An exposed β-sheet is an awkward surface to bind: its hydrophobic side chains lie among hydroxyls and charges, so a partner must cover the former without leaving the latter cut off from water and unpaired. That is the problem at this site on a 4'-phosphopantetheinyl transferase superfamily protein from the Bacillus cereus group. All structures and effects described here are computed, and none has been confirmed by experiment.

The target sequence is: MEIYGIGIDILETNSFSGNTNINHLISKILTTKEQMYIQQSNLAKHNFLVISFAFKEAASKAIGTGIFNKKINLQSIELTWENDFVKDIQILGNHNEYKFKLSMTHSSTFILASVIAYRTF

The starting design, a 76-residue minibinder, is: FSASLYTEESKPKEIKVSLDEFLEKVAGQKVLLAKYFFDDDVDLIQVVVEEGDIITNYVYDARTGKLLITSLRRRR

Folding the sequences together gives this model.
């Protein structure tokens, strides 16, 4: 096993609270599959968004944009949600050998997401 | 809110780093996250700590206690 990179992102929990254009942000940040999942989630939309954004930013840092020689946008990074937790990450449109380990912590004031990118031999 | 250590695997793995070494690494720092990853691919301990406005992410090989990778950033 070889670790390729790690990334963290930390955001205020209220980063998307009270946003009157939250549906626009959903369409801009989330993939179609993630948008389908949010409809059955127990999380408020702003909490779903802040967690998703944090993981996508952490993933972007862990994989580094230089490796793909292309700009990685947030909709290229797809999160697998289960039971209102992020379980996995997939980079859409590119074949890659990297796997991910994810972690998250939060308080009343912040959310921290961490992504470890690694590969097996 | 508090940091906690938890597993994502079906079976626990012994941490081979001595307790004193592990406690030294986190002493005097606010631990935001501690995570044990164990499956067929990995055997890792992650610790994320905050000192002032610096957040540091440490990833150790859980078998040997060797630091494999680290990163840091300012909170803002």
């Amino acid at each position: 096993m070889e670790i390729y990179g790690i990334g963290i992102d930390i955001l205020e929990t209220n980063s998307f609270s009270g946003n009157t254009n939250i549906n626009h942000l959903i369409s801009k940040i989330l993939t179609t599959k993630e948008q389908m999942y949010i409809q059955q989630s127990n999380l408020a939309k702003h909490n779903f968004l802040v967690i998703s954004f944090a993981f996508k930013e952490a993933a972007s840092k862990a994989i580094g944009t230089g490796i793909f020689n292309k700009k990685i946008n947030l909709q290229s990074i797809e999160l697998t949600w289960e039971n209102d937790f992020v379980k996995d990450i997939q980079i859409l449109g590119n074949h890659n050998e990297y796997k991910f380990k994810l972690s998250m912590t939060h308080s009343s004031t912040f959310i921290l997401a961490s992504v470890i990118a690694y590969r097996t031999f | 809110f508090s940091a906690s250590l938890y597993t994502e695997e079906s079976k626990p793995k012994e941490i081979k780093v001595s307790l004193d070494e592990f406690l030294e690494k986190v002493a005097g720092q606010k631990v935001l996250l501690a995570k044990y990853f164990f499956d067929d691919d990995v055997d890792l301990i992650q610790v994320v700590v905050e000192e002032g406005d610096i957040i540091t992410n440490y990833v150790y090989d859980a078998r040997t206690g060797k630091l494999l990778i680290t990163s840091l950033r300012r909170r803002r």

The binder lays four of its strands against the target's sheet. Each trial is compared with the working design, the best one so far.

The first trial, I69T, ranks about level with the start. Binder Ile69, on the sixth strand, rests against target Ile3, Gly5 and Ile6. Threonine, also β-branched, still reaches both isoleucines, which may be enough, although the glycine contact goes and binder Leu44 leaves target Ile3. The change is not kept.

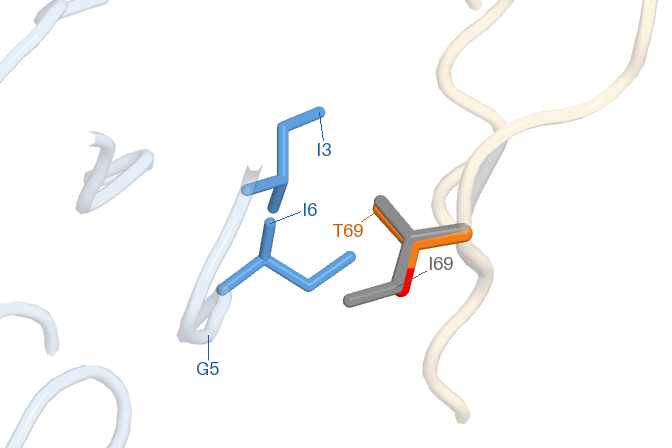
I69T beside target Ile3, Gly5 and Ile6, with the old side chain in gray, the new one in orange and target residues in blue. Each close-up shows one of several predicted models, with close polar atoms joined by dashes; a bond that most other predictions lack is treated as absent in the text.

L32N/I69F is strongly disfavored by the calculation. Binder Leu32, on the third strand, had a backbone hydrogen bond to target Thr105, and the variant cannot be placed reliably. Asparagine may unsettle that strand, or phenylalanine may crowd target Ile3 and Ile6; the two effects cannot be separated.

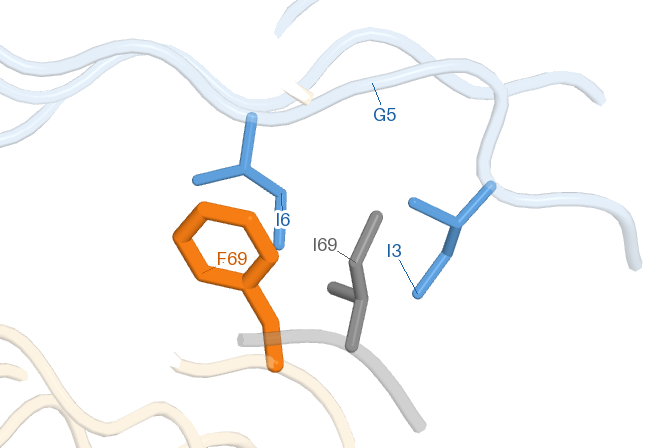
I69F with target Ile3, Gly5 and Ile6.

I55V leaves the ranking essentially unchanged. On the binder's fifth strand, Ile55 spans target Ile8 and Ile10, while valine, one carbon shorter, reaches only Ile10. The extra reach seems dispensable, though the working design keeps its isoleucine.

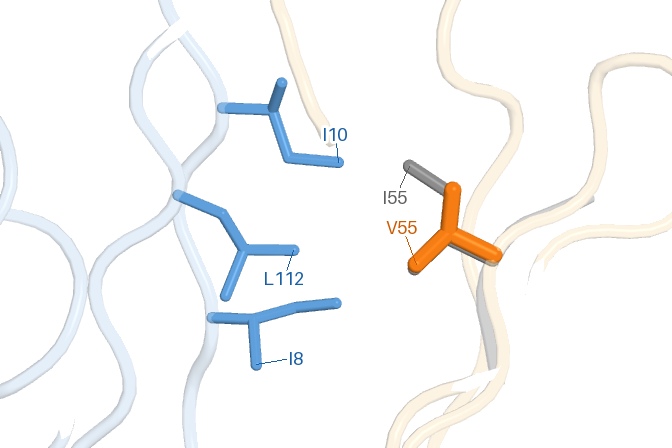
I55V near target Ile8, Ile10 and Leu112.

L32H/Q46I gives a far poorer predicted binder, with no dependable pose. Binder Gln46, on the fourth strand, had hydrogen bonds to target Ser103 and Ser114, which an isoleucine side chain cannot make. Unpaired hydroxyls are a plausible cost, but histidine at binder position 32 could also be responsible.

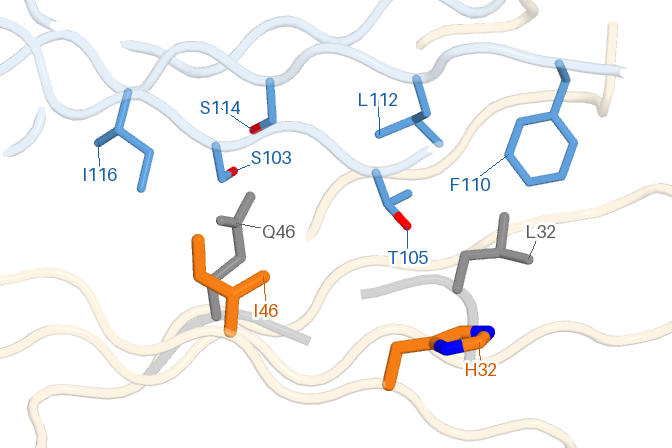
L32H/Q46I laid onto the earlier pose, with target Ser103, Thr105, Leu112 and Ser114.

V17I makes no appreciable difference to the prediction and is set aside. Neither side chain at this binder loop position touches the target consistently, so the added carbon presumably has nothing to offer the interface.

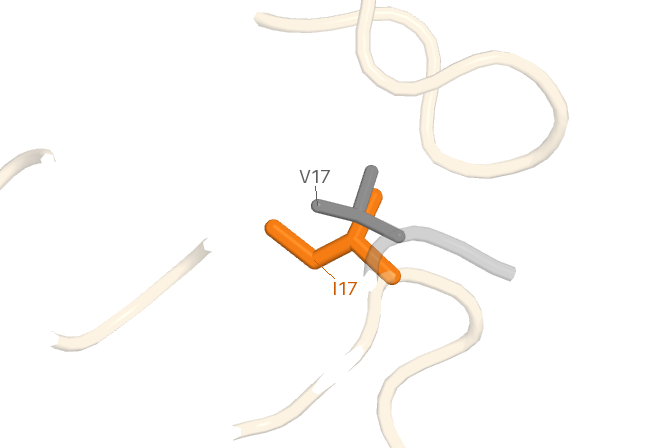
V17I, with no target residue close enough to draw.

Q46F is predicted to destabilize the complex severely. The ring lies against target Ser114 and Ile116, but the glutamine's hydrogen bonds to the serines are gone, as is the backbone bond from binder Leu32 to target Thr105. This isolated change suggests that a bulky hydrophobe is a poor substitute for an amide facing these hydroxyls.

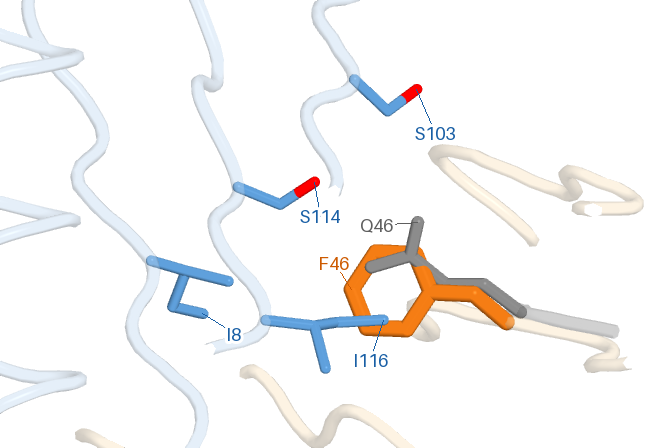
Q46F among target Ile8, Ser103, Ser114 and Ile116.

F37K/R73K ranks worse. Binder Phe37, on the third strand, had covered target Lys101, Leu102 and Ile116. Binder Arg73, on the sixth, lay on target Ile8 and paired with Asp9, though close to the like charge of Lys61. Neither lysine finds a steady partner. The binder shifts, gaining contacts such as a salt bridge from its Lys66 to target Glu2 while losing others, including the bond to target Thr105. The gains apparently fall short, and either change could carry the cost.

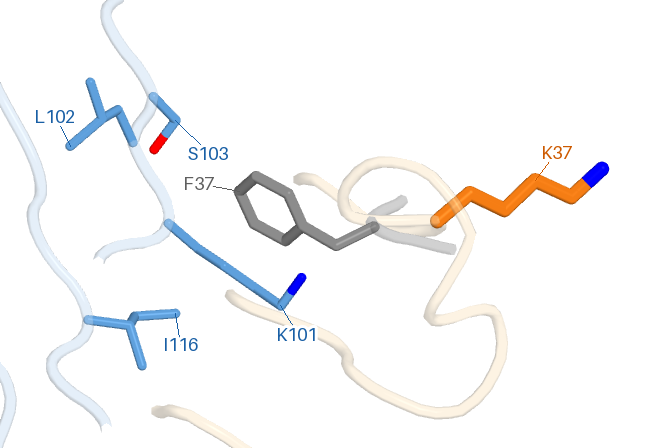
F37K with target Lys101, Leu102, Ser103 and Ile116.

L33S/F37D is expected to hurt badly, and no reliable complex emerges. Binder Leu33 had lain along target Ser103, Met104 and Thr105. Replacing it and Phe37 with small polar residues strips much of the third strand's hydrophobic surface, a likely cost that cannot be divided between them.

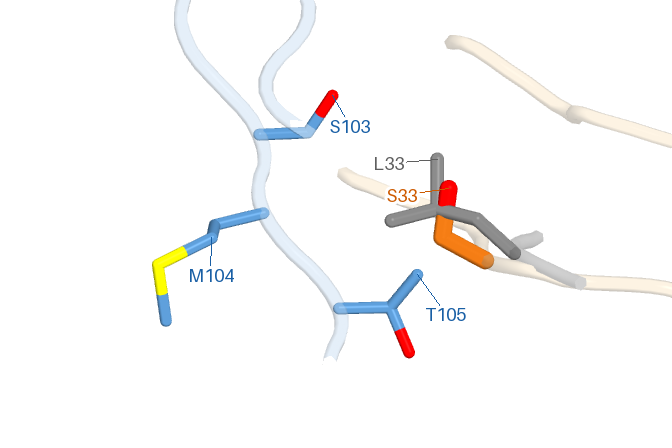
L33S laid onto the earlier pose, beside target Ser103, Met104 and Thr105.

The calculation disfavors L33F. The ring stays on target Ser103 and Thr105 but trades Met104 for Leu112. Binder Lys35 gains a hydrogen bond to the backbone of target Leu102, while binder Leu32 loses its bond to Thr105. The larger side chain may disturb how the strand lies, implying that shape matters here as well as hydrophobicity.

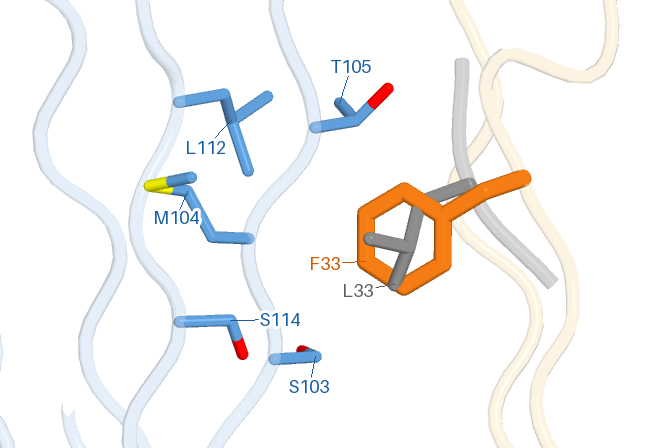
L33F with target Ser103, Met104, Thr105 and Leu112.

D41V/V42Q ranks far worse. Binder Asp41, in a loop, had a salt bridge to target Lys99, a hydrogen bond to Tyr118 and a contact with Thr120. Binder Val42, on the fourth strand, sat among target Met1, Lys101 and Tyr118. Glutamine may suit that niche poorly, but with two changes and no trustworthy pose, this remains a guess.

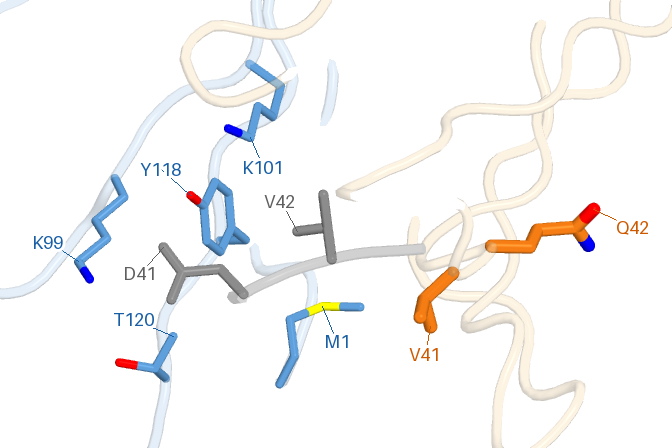
D41V/V42Q laid onto the earlier pose, with target Met1, Lys99, Lys101, Tyr118 and Thr120.

L33F/D39L is a much poorer predicted binder, and its placement is uncertain. Leucine cannot keep the salt bridge between binder Asp39, on the third strand, and target Lys101. Since L33F alone does less damage, losing that charge pair probably adds to the penalty, although D39L is never tried by itself.

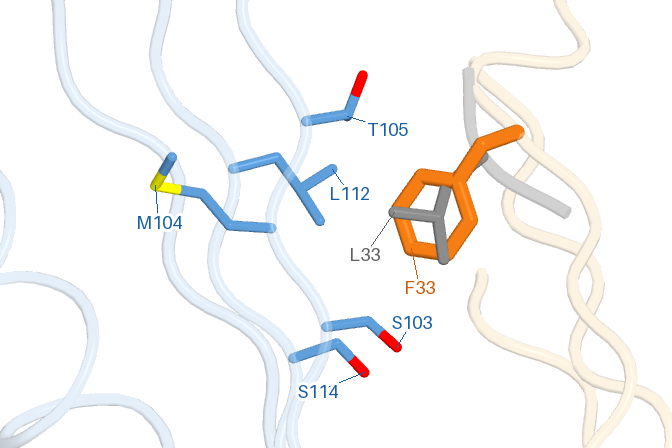
L33F near target Ser103, Met104, Thr105 and Leu112.

D41A is strongly favored by the calculation and becomes the working design. Alanine gives up the bonds to target Lys99 and Tyr118 and only grazes Met1, Tyr118 and Thr120. The pose shifts, and the binder's N-terminal segment engages: its Phe1 meets target Phe53, its Ser4 hydrogen-bonds to target Asp9, and its Leu5 pairs backbone to backbone with target Ile10. In exchange, binder Leu32, Asn57 and Ile69 let go of target Thr105, Ile6 and Ile3, respectively. The gain plausibly comes from this new seating, but the local contacts do not explain why alanine brings it about.

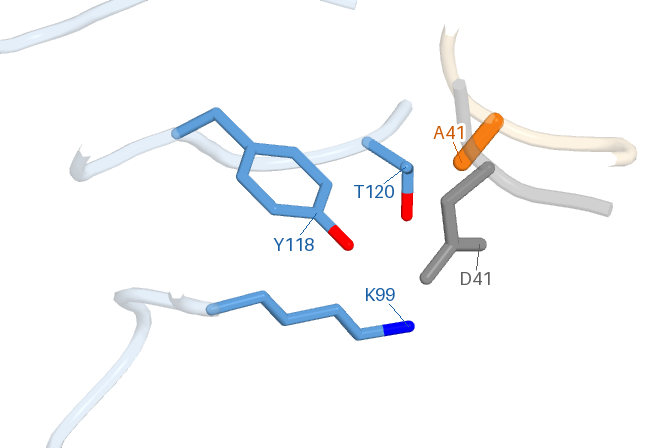
D41A with target Lys99, Tyr118 and Thr120.

A3P/Y58F is predicted to stabilize the complex further, and both changes are carried forward. Binder Ala3 only brushed target Ile10, Leu11 and Ser15, whereas proline settles against Leu11 and the helix residue Phe53. Its ring may also stiffen the binder's N-terminal loop. Binder position 58, on the fifth strand, makes no lasting target contact with either side chain, so proline is the likelier contributor, though no trial isolates it.

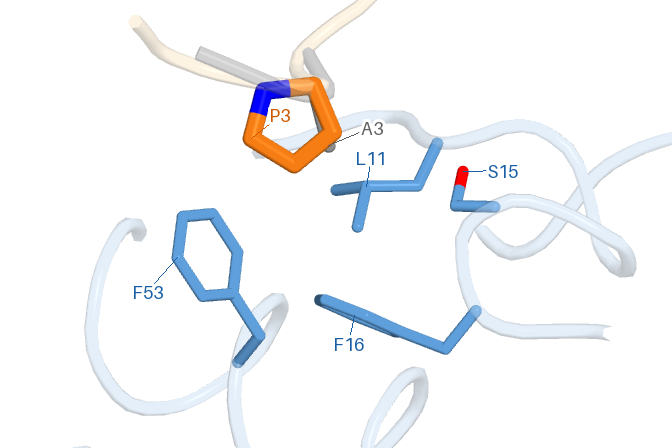
A3P among target Leu11, Ser15, Phe16 and Phe53.

A41D comes out about even with the new working design, so alanine stays. The restored aspartate recovers its salt bridge to target Lys99 and its hydrogen bond to Tyr118, with no net benefit. Aspartate therefore does not seem inherently harmful here; perhaps the identity of this residue matters less once A3P/Y58F is present.

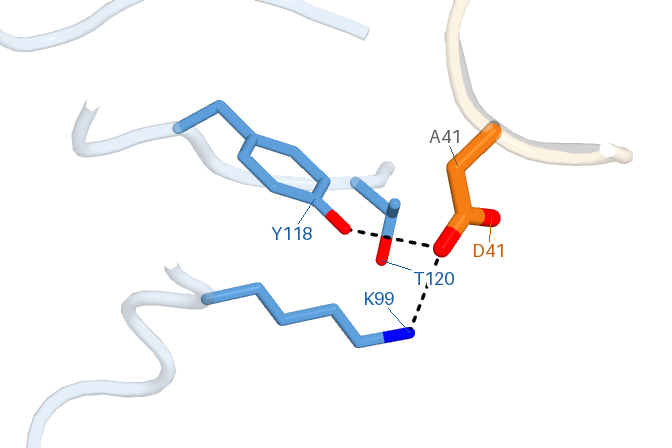
A41D with target Lys99, Tyr118 and Thr120.

K35D is neither favored nor disfavored, and is not adopted. Binder Lys35, on the third strand, leans on target Ser103. Aspartate keeps that contact and adds a hydrogen bond, while binder Leu33 picks up target Met104. Binder Gln46, however, loses its own bond to Ser103, so the serine may simply have exchanged partners.

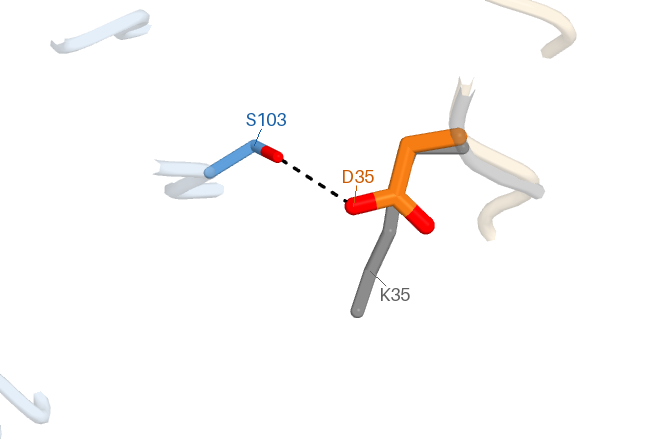
K35D beside target Ser103.

With E8D, the ranking hardly moves. Binder Glu8, on the first strand, touches target Lys61, and the shorter aspartate adds a salt bridge to it. The attraction may be offset by the cost of taking water from both charges. Glutamate remains in the working design.

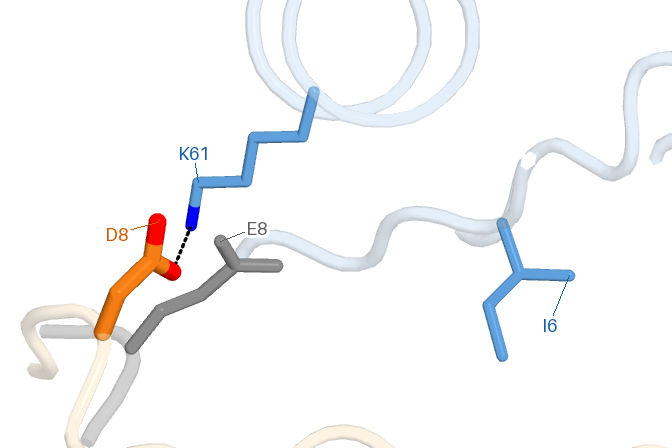
E8D with target Ile6 and Lys61.

T70R is expected neither to help nor to hurt, and threonine is retained. Binder Thr70, on the sixth strand, rests on target Ile6. Arginine does too, and also donates hydrogen bonds to the backbone of target Ile6 and Lys61. Ordering so flexible a side chain may use up what those bonds provide.

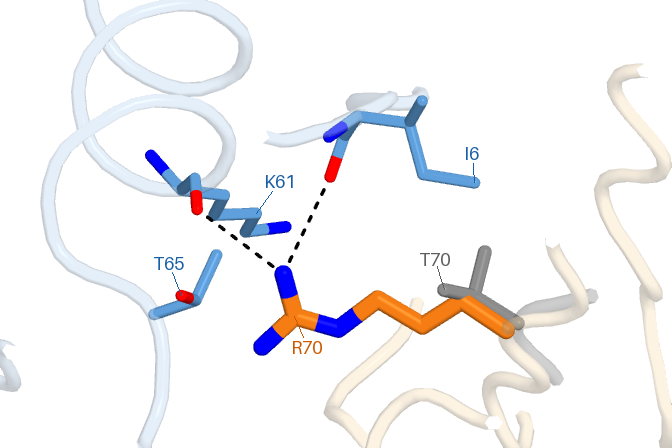
T70R near target Ile6, Lys61 and Thr65.

Q46V/N57Q ranks worse. Valine forfeits the hydrogen bonds to target Ser103 and Ser114 and scarcely reaches Ser114 and Ile116. On the fifth strand, binder Gln57 keeps the asparagine's contact with target Ile8 and adds bonds to Ser114 and the Gly7 backbone. Elsewhere, binder Phe1 and Val48 gain packing, while its Phe37 and Leu44 lose target Leu102 and Ile3, respectively. The result fits the other replacements of Gln46, although N57Q may share the blame.

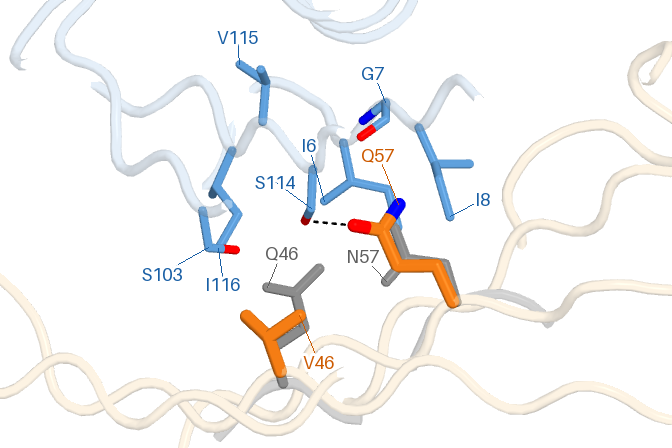
Q46V/N57Q with target Gly7, Ile8, Ser103, Ser114 and Ile116.

The best design overall is A3P/D41A/Y58F, a far better predicted binder than the start, with a confidently modelled interface.

Its sequence is: FSPSLYTEESKPKEIKVSLDEFLEKVAGQKVLLAKYFFDDAVDLIQVVVEEGDIITNFVYDARTGKLLITSLRRRR

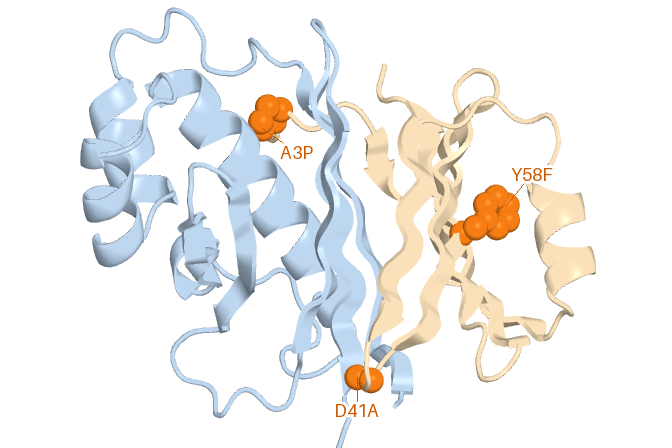
The whole final complex, with the target in pale blue, the binder in pale orange and the side chains of A3P/D41A/Y58F as orange spheres.

The predictions favor a binder that covers this sheet with fitted hydrophobic side chains and answers its polar groups. Binder Leu44, Val59 and Leu68 cover the patch formed by target Ile3, Ile6 and Ile116, while binder Phe37 and Val42 pack around target Lys101, whose charge is met by binder Asp39. Support for positions 37, 39 and 42 comes only from paired changes. Single changes give firmer grounds for keeping glutamine at binder position 46, facing target Ser103 and Ser114, and leucine at binder position 33.

The favored designs also engage the binder's N-terminal loop, with Pro3 against target Leu11 and Phe53, a serine at position 4 bonded to target Asp9, and the backbone at position 5 paired with target Ile10. Alanine at binder position 41 brings the large predicted gain, though aspartate does about as well in the final background. The calculations argue against phenylalanine at binder positions 33 and 46, against hydrophobes in place of Gln46 or Asp39, and against making the hydrophobic contacts of the third strand polar. Extra hydrogen bonds or salt bridges at binder positions 8, 35 and 70 bring no clear predicted benefit.